Client: Which surface does this antibody Fv cover on its target, the ribonuclease P protein component from Ahrensia?

The target sequence: MMRKRAEFLSARNGVRATAKALRCEAQIVGENRDHPRIGFTVTKKNGNAVKRNRIKRRMRAAIQSAKNLKMRDGNNYVFIAKPNALTVPFVTLQSDIADLIRKSHKRLDVRPAAHNAKPDV

The starting binder: VH: EVQLVESGGGLVQPGGSLRLSCAASGFTSYLYRVHWVRKAPGKGLEWVARISSLNGTTRYADSVKGRFTISADTSKNTAYLQMNSLRAEDTAVYYCSRQDLLLYDYMYYWGQGTLVTVSS VL: DIQMTQSPSSLSASVGDRVTITCRASQDVEDRVAWYQEKPGKAPKLLIYSTSNLESGVPSRFSGSRSGTDFTLTISSLQPEDFATYYCQQYFSRPPTFGQGTKVEIK

Consultant: It covers the loop from Glu31 to Pro36, the adjoining strand, the helix around Gln64 and the loop running on to Asp73. H: and L: mark the binder's heavy and light chains, each numbered sequentially; unprefixed residues are the target's. All structures and binding effects here are computed, not measured, and may be mistaken.

Client: Might aspartate in place of H:Leu103 be expected to weaken binding?

Consultant: No; it should bind better, and this becomes the working design. In CDR-H3, leucine only grazes Met1. Aspartate forms a salt bridge with Arg60 and a backbone hydrogen bond to Arg3, so negative charge seems to suit this basic patch.

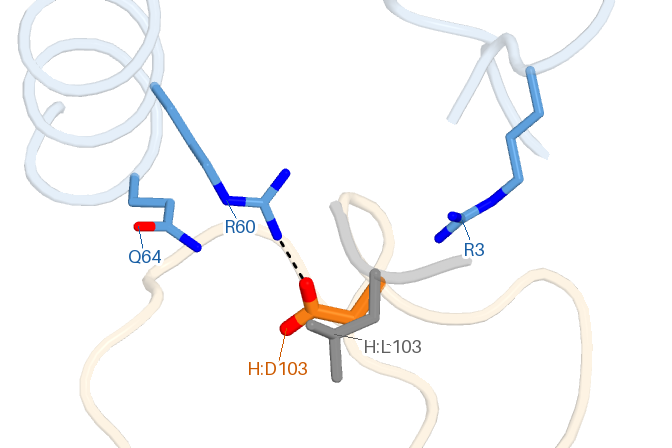
Aspartate in place of H:Leu103 near Arg3, Arg60 and Gln64, with the old side chain gray, the new one orange and target residues blue. The close-ups each come from a single predicted structure, whose polar contacts are dashed; a bond that most other predictions lack is treated as absent in the text.

Client: Does tyrosine in place of H:Asn55 bind more tightly than the working design?

Consultant: No; predicted binding is far weaker, so asparagine stays. In CDR-H2, it rests against Lys70 and hydrogen-bonds to Asp73 and the Met71 backbone. Tyrosine yields no reliable binding arrangement; perhaps its ring is too bulky here.

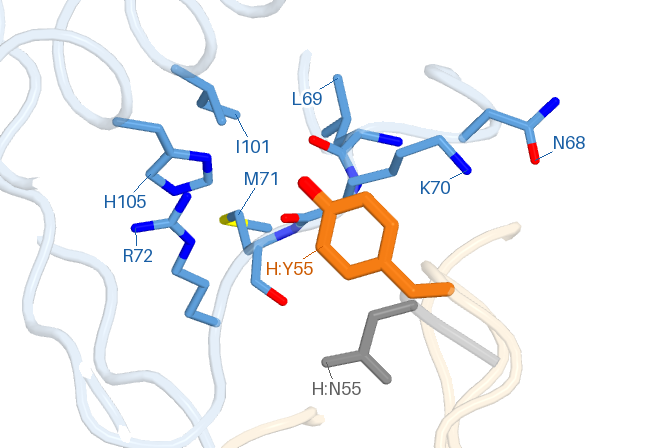
Tyrosine in place of H:Asn55, overlaid on the earlier pose, near Asn68, Leu69, Lys70 and Met71.

Client: Does binding get worse or better with glutamate in place of H:Leu101 and arginine in place of H:Leu102?

Consultant: Much worse, most likely, so both leucines remain. H:Leu101 makes a backbone hydrogen bond with Met1, while H:Leu102 nestles against Ile38, Arg60, Ile63 and Gln64. The variant has no dependable modelled complex. Arginine could sit badly among isoleucines and beside Arg60, but this step cannot separate the mutations.

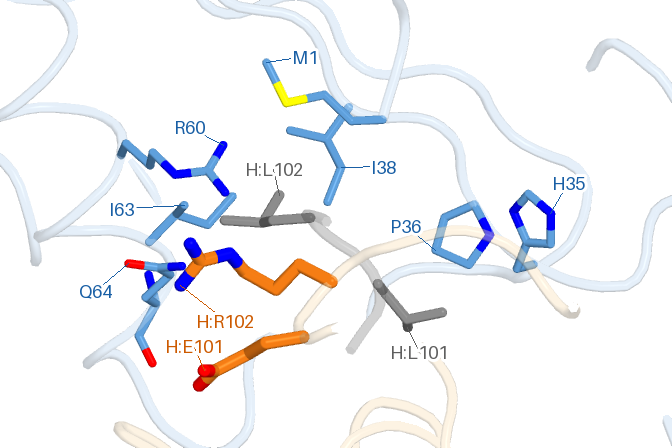
Glutamate in place of H:Leu101 and arginine in place of H:Leu102, overlaid on the earlier pose, near Met1, Ile38, Arg60 and Ile63.

Client: If we put glycine in place of H:Leu54, does the binder hold on any differently?

Consultant: Yes, it is predicted to hold on better, and glycine joins the working design. Leucine leans on Pro36 and Met71 and shares a backbone hydrogen bond with Lys70; glycine just skims Asn68, Leu69 and Lys70. Those thinner contacts don't explain the gain, though glycine might let CDR-H2 settle more comfortably.

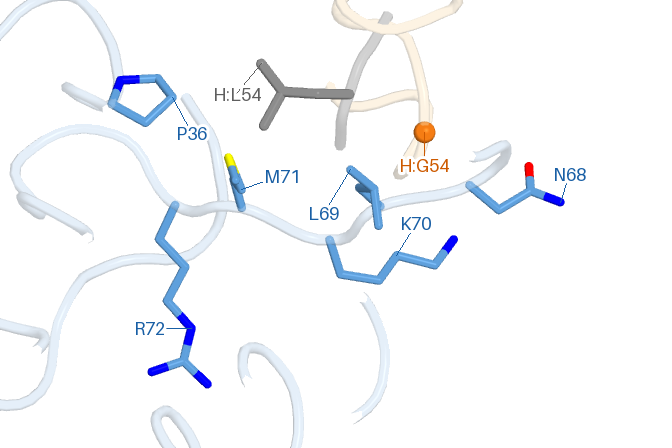
Glycine in place of H:Leu54, near Pro36, Lys70 and Met71.

Client: How would you describe the impact of isoleucine in place of H:Arg59 with leucine in place of L:Ser93?

Consultant: Positive, most likely, and both carry forward. H:Arg59 touches Val121, whereas isoleucine has no lasting target contact. In CDR-L3, leucine trades serine's hydrogen bond to the Asn32 backbone for packing against Asn32 and Arg33. That packing may help, but either mutation could be responsible.

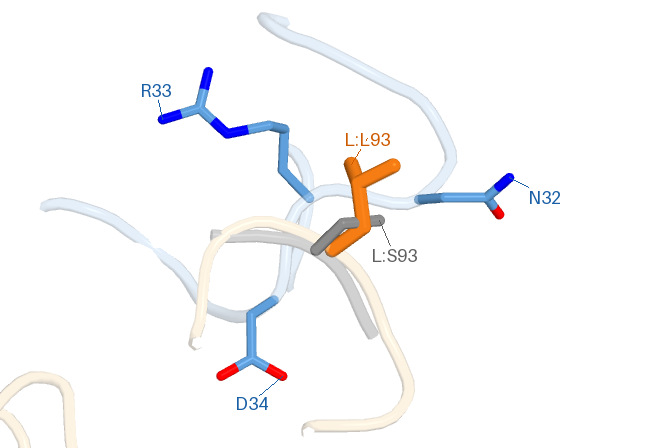
Leucine in place of L:Ser93, near Asn32, Arg33 and Asp34.

Client: Might asparagine in place of H:Ser52 be expected to bind more poorly?

Consultant: Yes, poorer binding is expected, so we keep serine. It hardly reaches Asp73, and asparagine gains a hydrogen bond there. However, H:Gly54 loses the backbone hydrogen bond it now makes to Lys70, suggesting that the larger side chain disturbs CDR-H2.

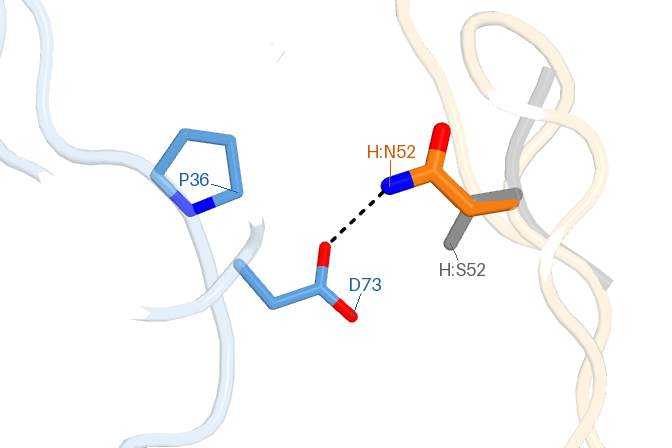
Asparagine in place of H:Ser52, near Pro36 and Asp73.

Client: Is binding tighter with tyrosine in place of H:Leu31 and methionine in place of H:Leu101?

Consultant: No; it is predicted to be far weaker, and neither is kept. H:Leu31, in CDR-H1, sits against Ile63, while H:Leu101 brushes Met1 and Pro36. No convincing complex emerges for the variant. Tyrosine may crowd the helix, or methionine may fit poorly.

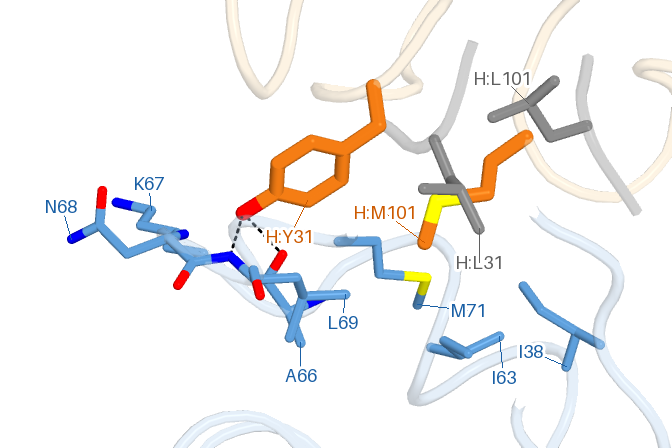
Tyrosine in place of H:Leu31 and methionine in place of H:Leu101, with Ile38, Ile63 and Met71.

Client: Does binding get worse or better with arginine in place of H:Leu101 alone?

Consultant: Much worse, most likely, so leucine stays. Its contacts with Met1 and Pro36 are light, yet arginine leaves the binder without a trustworthy placement. Acidic, neutral and basic replacements all appear in poor variants, so leucine's shape may matter, although only arginine is tried alone.

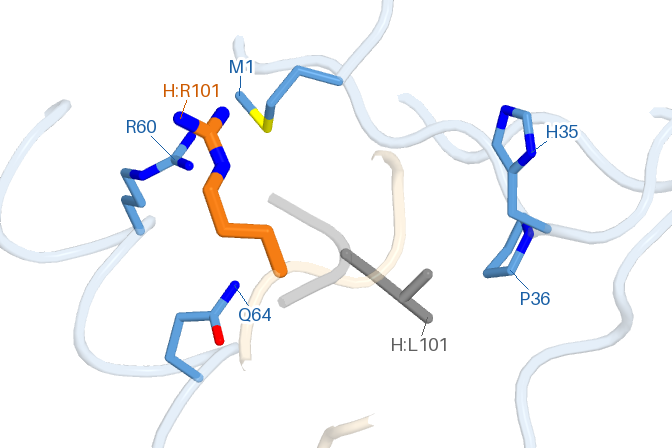
Arginine in place of H:Leu101, near Met1, His35, Pro36 and Arg60.

Client: With tyrosine in place of L:Phe92, does the binder hold on any differently?

Consultant: Not really; the prediction is about the same, and phenylalanine remains. Both residues lie against Arg33 and make a backbone hydrogen bond with Asp34. The extra hydroxyl apparently adds little.

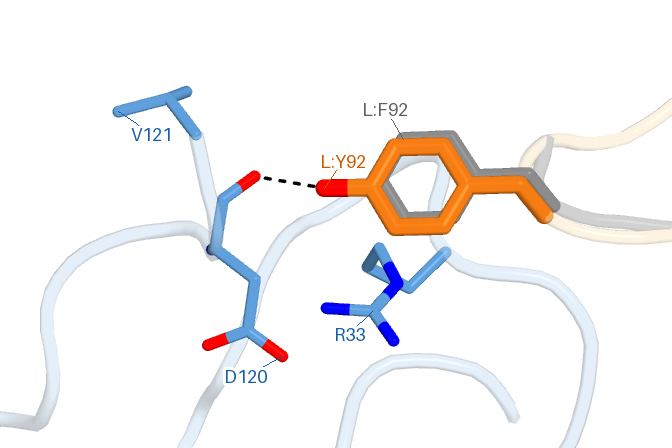
Tyrosine in place of L:Phe92, near Arg33, Asp120 and Val121.

Client: What is the impact of tyrosine in place of H:Arg33?

Consultant: Strongly positive, most likely, and it enters the working design. This CDR-H1 arginine forms salt bridges with Asp34 and Asp73, bonds to the Asp34 backbone and touches His35. Tyrosine packs against His35 and Asp73 and hydrogen-bonds to the latter. H:Gln99 gains hydrogen bonds to Asp34 and His35, and H:Leu101 settles onto Pro36, although salt bridges to Arg37 and Glu7 disappear. With H:Arg50 and L:Arg94 already nearby, an aromatic ring may serve better than another positive charge.

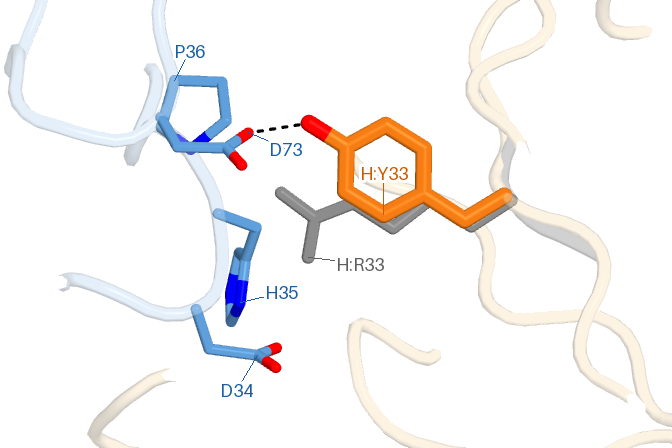
Tyrosine in place of H:Arg33, near Asp34, His35, Pro36 and Asp73.

Client: Might aspartate in place of both H:Gly54 and L:Arg94 be expected to weaken binding?

Consultant: Yes, far poorer binding is expected, and both are set aside. H:Asp54 keeps glycine's bond to Lys70 and adds hydrogen bonds to the backbone from Leu69 to Met71. But L:Arg94 bonds to the Glu31 and Asn32 backbones, packs along that loop and forms a salt bridge with Asp73, whereas L:Asp94 scarcely meets Arg33. H:Arg50 also loses its bonds to Asp34. Negative charge facing those acidic residues is the likelier cause, though neither mutation is isolated.

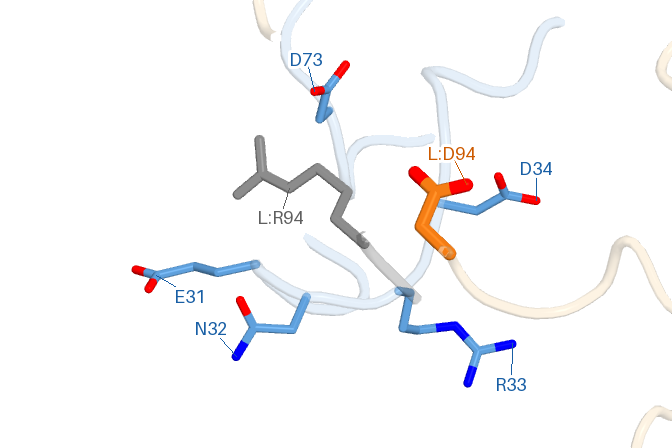
Aspartate in place of L:Arg94, near Glu31, Asn32, Arg33, Asp34 and Asp73.

Client: Does phenylalanine in place of L:Tyr91 bind more tightly?

Consultant: No; computed binding is weaker, so tyrosine stays. It only brushes Asp34 and His35, while phenylalanine gains a backbone hydrogen bond to His35. Yet H:Gln99 loses its bond to Asp34, H:Tyr33 its packing on Asp73 and H:Leu31 its contact with Met71. The hydroxyl may support the interface indirectly.

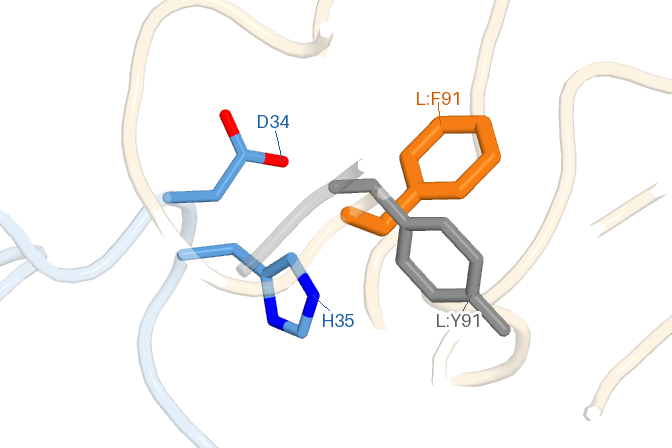
Phenylalanine in place of L:Tyr91, near Asp34 and His35.

Client: Is binding worse or better with serine in place of H:Asn55?

Consultant: Most likely neither, and the working design is unchanged. Asparagine's hydrogen bond to the Met71 backbone gives way to faint contact with Leu69 and Lys70. That bond seems dispensable, which supports bulk as the trouble with tyrosine here.

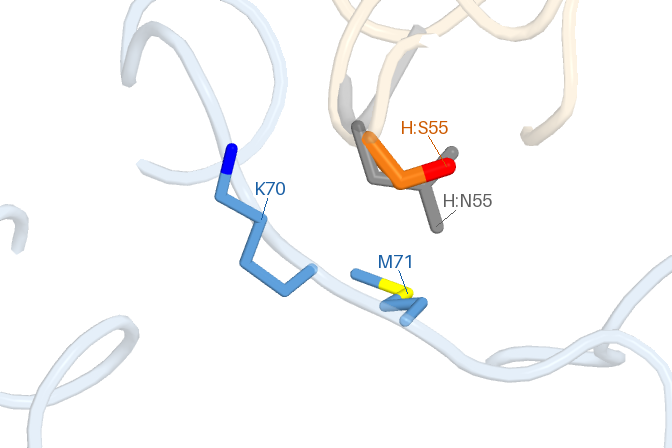
Serine in place of H:Asn55, near Lys70 and Met71.

Client: If we put phenylalanine in place of H:Tyr30, does the hold change?

Consultant: Yes, it is predicted to loosen, so we retain tyrosine. Both share a backbone hydrogen bond with Gln64 and rest on Ser65 and Lys67, so local contacts don't explain the difference. Elsewhere, some contacts are gained, but H:Leu31, H:Tyr33 and H:Gln99 lose the same ones as with phenylalanine in place of L:Tyr91.

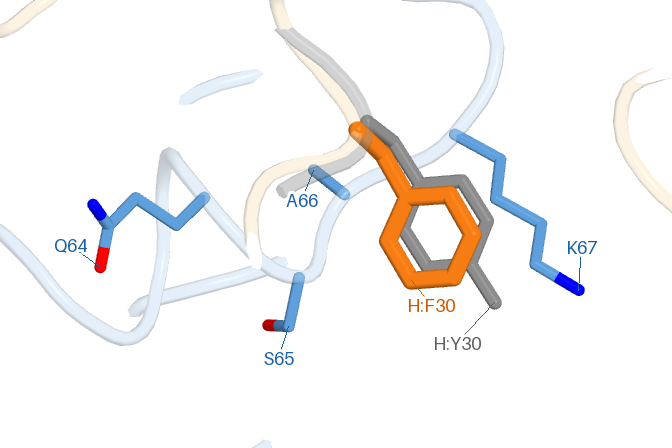
Phenylalanine in place of H:Tyr30, near Gln64, Ser65 and Lys67.

Client: How would you describe the impact of serine in place of H:Asp103?

Consultant: Negative, most likely; aspartate stays. The salt bridge with Arg60 goes, leaving a glancing contact with Arg3, and H:Leu102 loses its backbone bond with Met1. Since both serine and leucine fare worse, the charge itself probably matters.

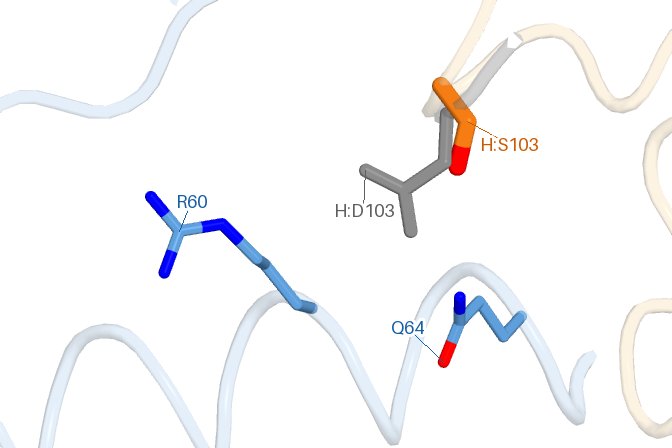
Serine in place of H:Asp103, near Arg60 and Gln64.

Client: Might glutamate in place of H:Ser29 be expected to bind more poorly?

Consultant: Yes, poorer binding is expected, and serine is retained. Both touch Gln64, and glutamate finds no charged partner. L:Arg94 loses its packing on Asp73, but the contacts offer no clear explanation.

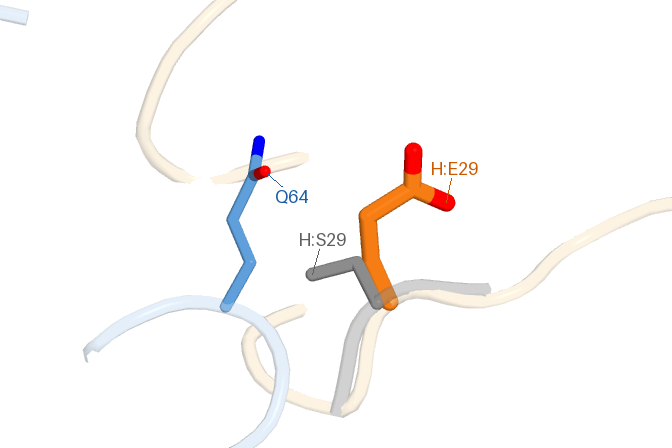
Glutamate in place of H:Ser29, near Gln64.

Client: Which design comes out best overall?

Consultant: The one carrying H:Tyr33, H:Gly54, H:Ile59, H:Asp103 and L:Leu93. It is predicted to bind far better than the start, with a confidently modelled interface.

Its sequence: VH: EVQLVESGGGLVQPGGSLRLSCAASGFTSYLYYVHWVRKAPGKGLEWVARISSGNGTTIYADSVKGRFTISADTSKNTAYLQMNSLRAEDTAVYYCSRQDLLDYDYMYYWGQGTLVTVSS VL: DIQMTQSPSSLSASVGDRVTITCRASQDVEDRVAWYQEKPGKAPKLLIYSTSNLESGVPSRFSGSRSGTDFTLTISSLQPEDFATYYCQQYFLRPPTFGQGTKVEIK

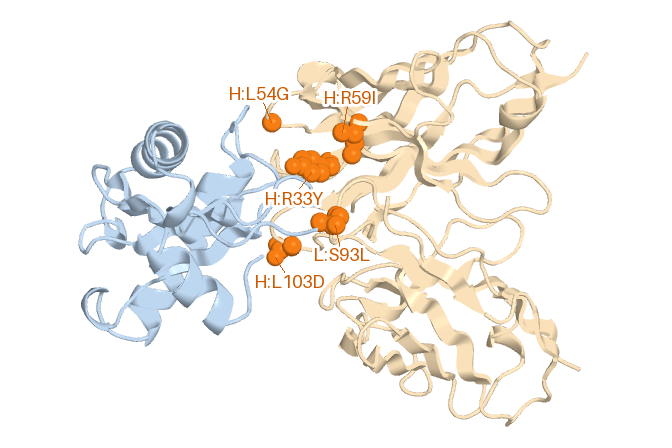
The whole final complex, with the target pale blue, the binder pale orange and side chains that differ from the start as orange spheres.

Client: What does this target want from a binder?

Consultant: The predictions favor an aromatic hydrogen-bond donor, H:Tyr33, against His35 and Asp73. Around it, H:Arg50 and L:Arg94 supply positive charge for Asp34 and Asp73, H:Gln99 bonds to Asp34 and His35, and L:Phe92 and L:Leu93 cover Arg33. Arg60 calls for an acid at H:103. Leucines at H:31, H:101 and H:102 suit the nonpolar surface that includes Pro36, Ile38, Phe40, Ile63 and Met71, while small residues suit H:52, H:54 and H:55.

The predictions argue against bulk at H:55, arginine at H:101, glutamate at H:29 and removing the hydroxyl from H:Tyr30 or L:Tyr91. Less certainly, because they come from paired mutations, they discourage tyrosine at H:31, arginine at H:102 and an acid at L:94. They favor an added hydrogen bond only when the surrounding interface holds together.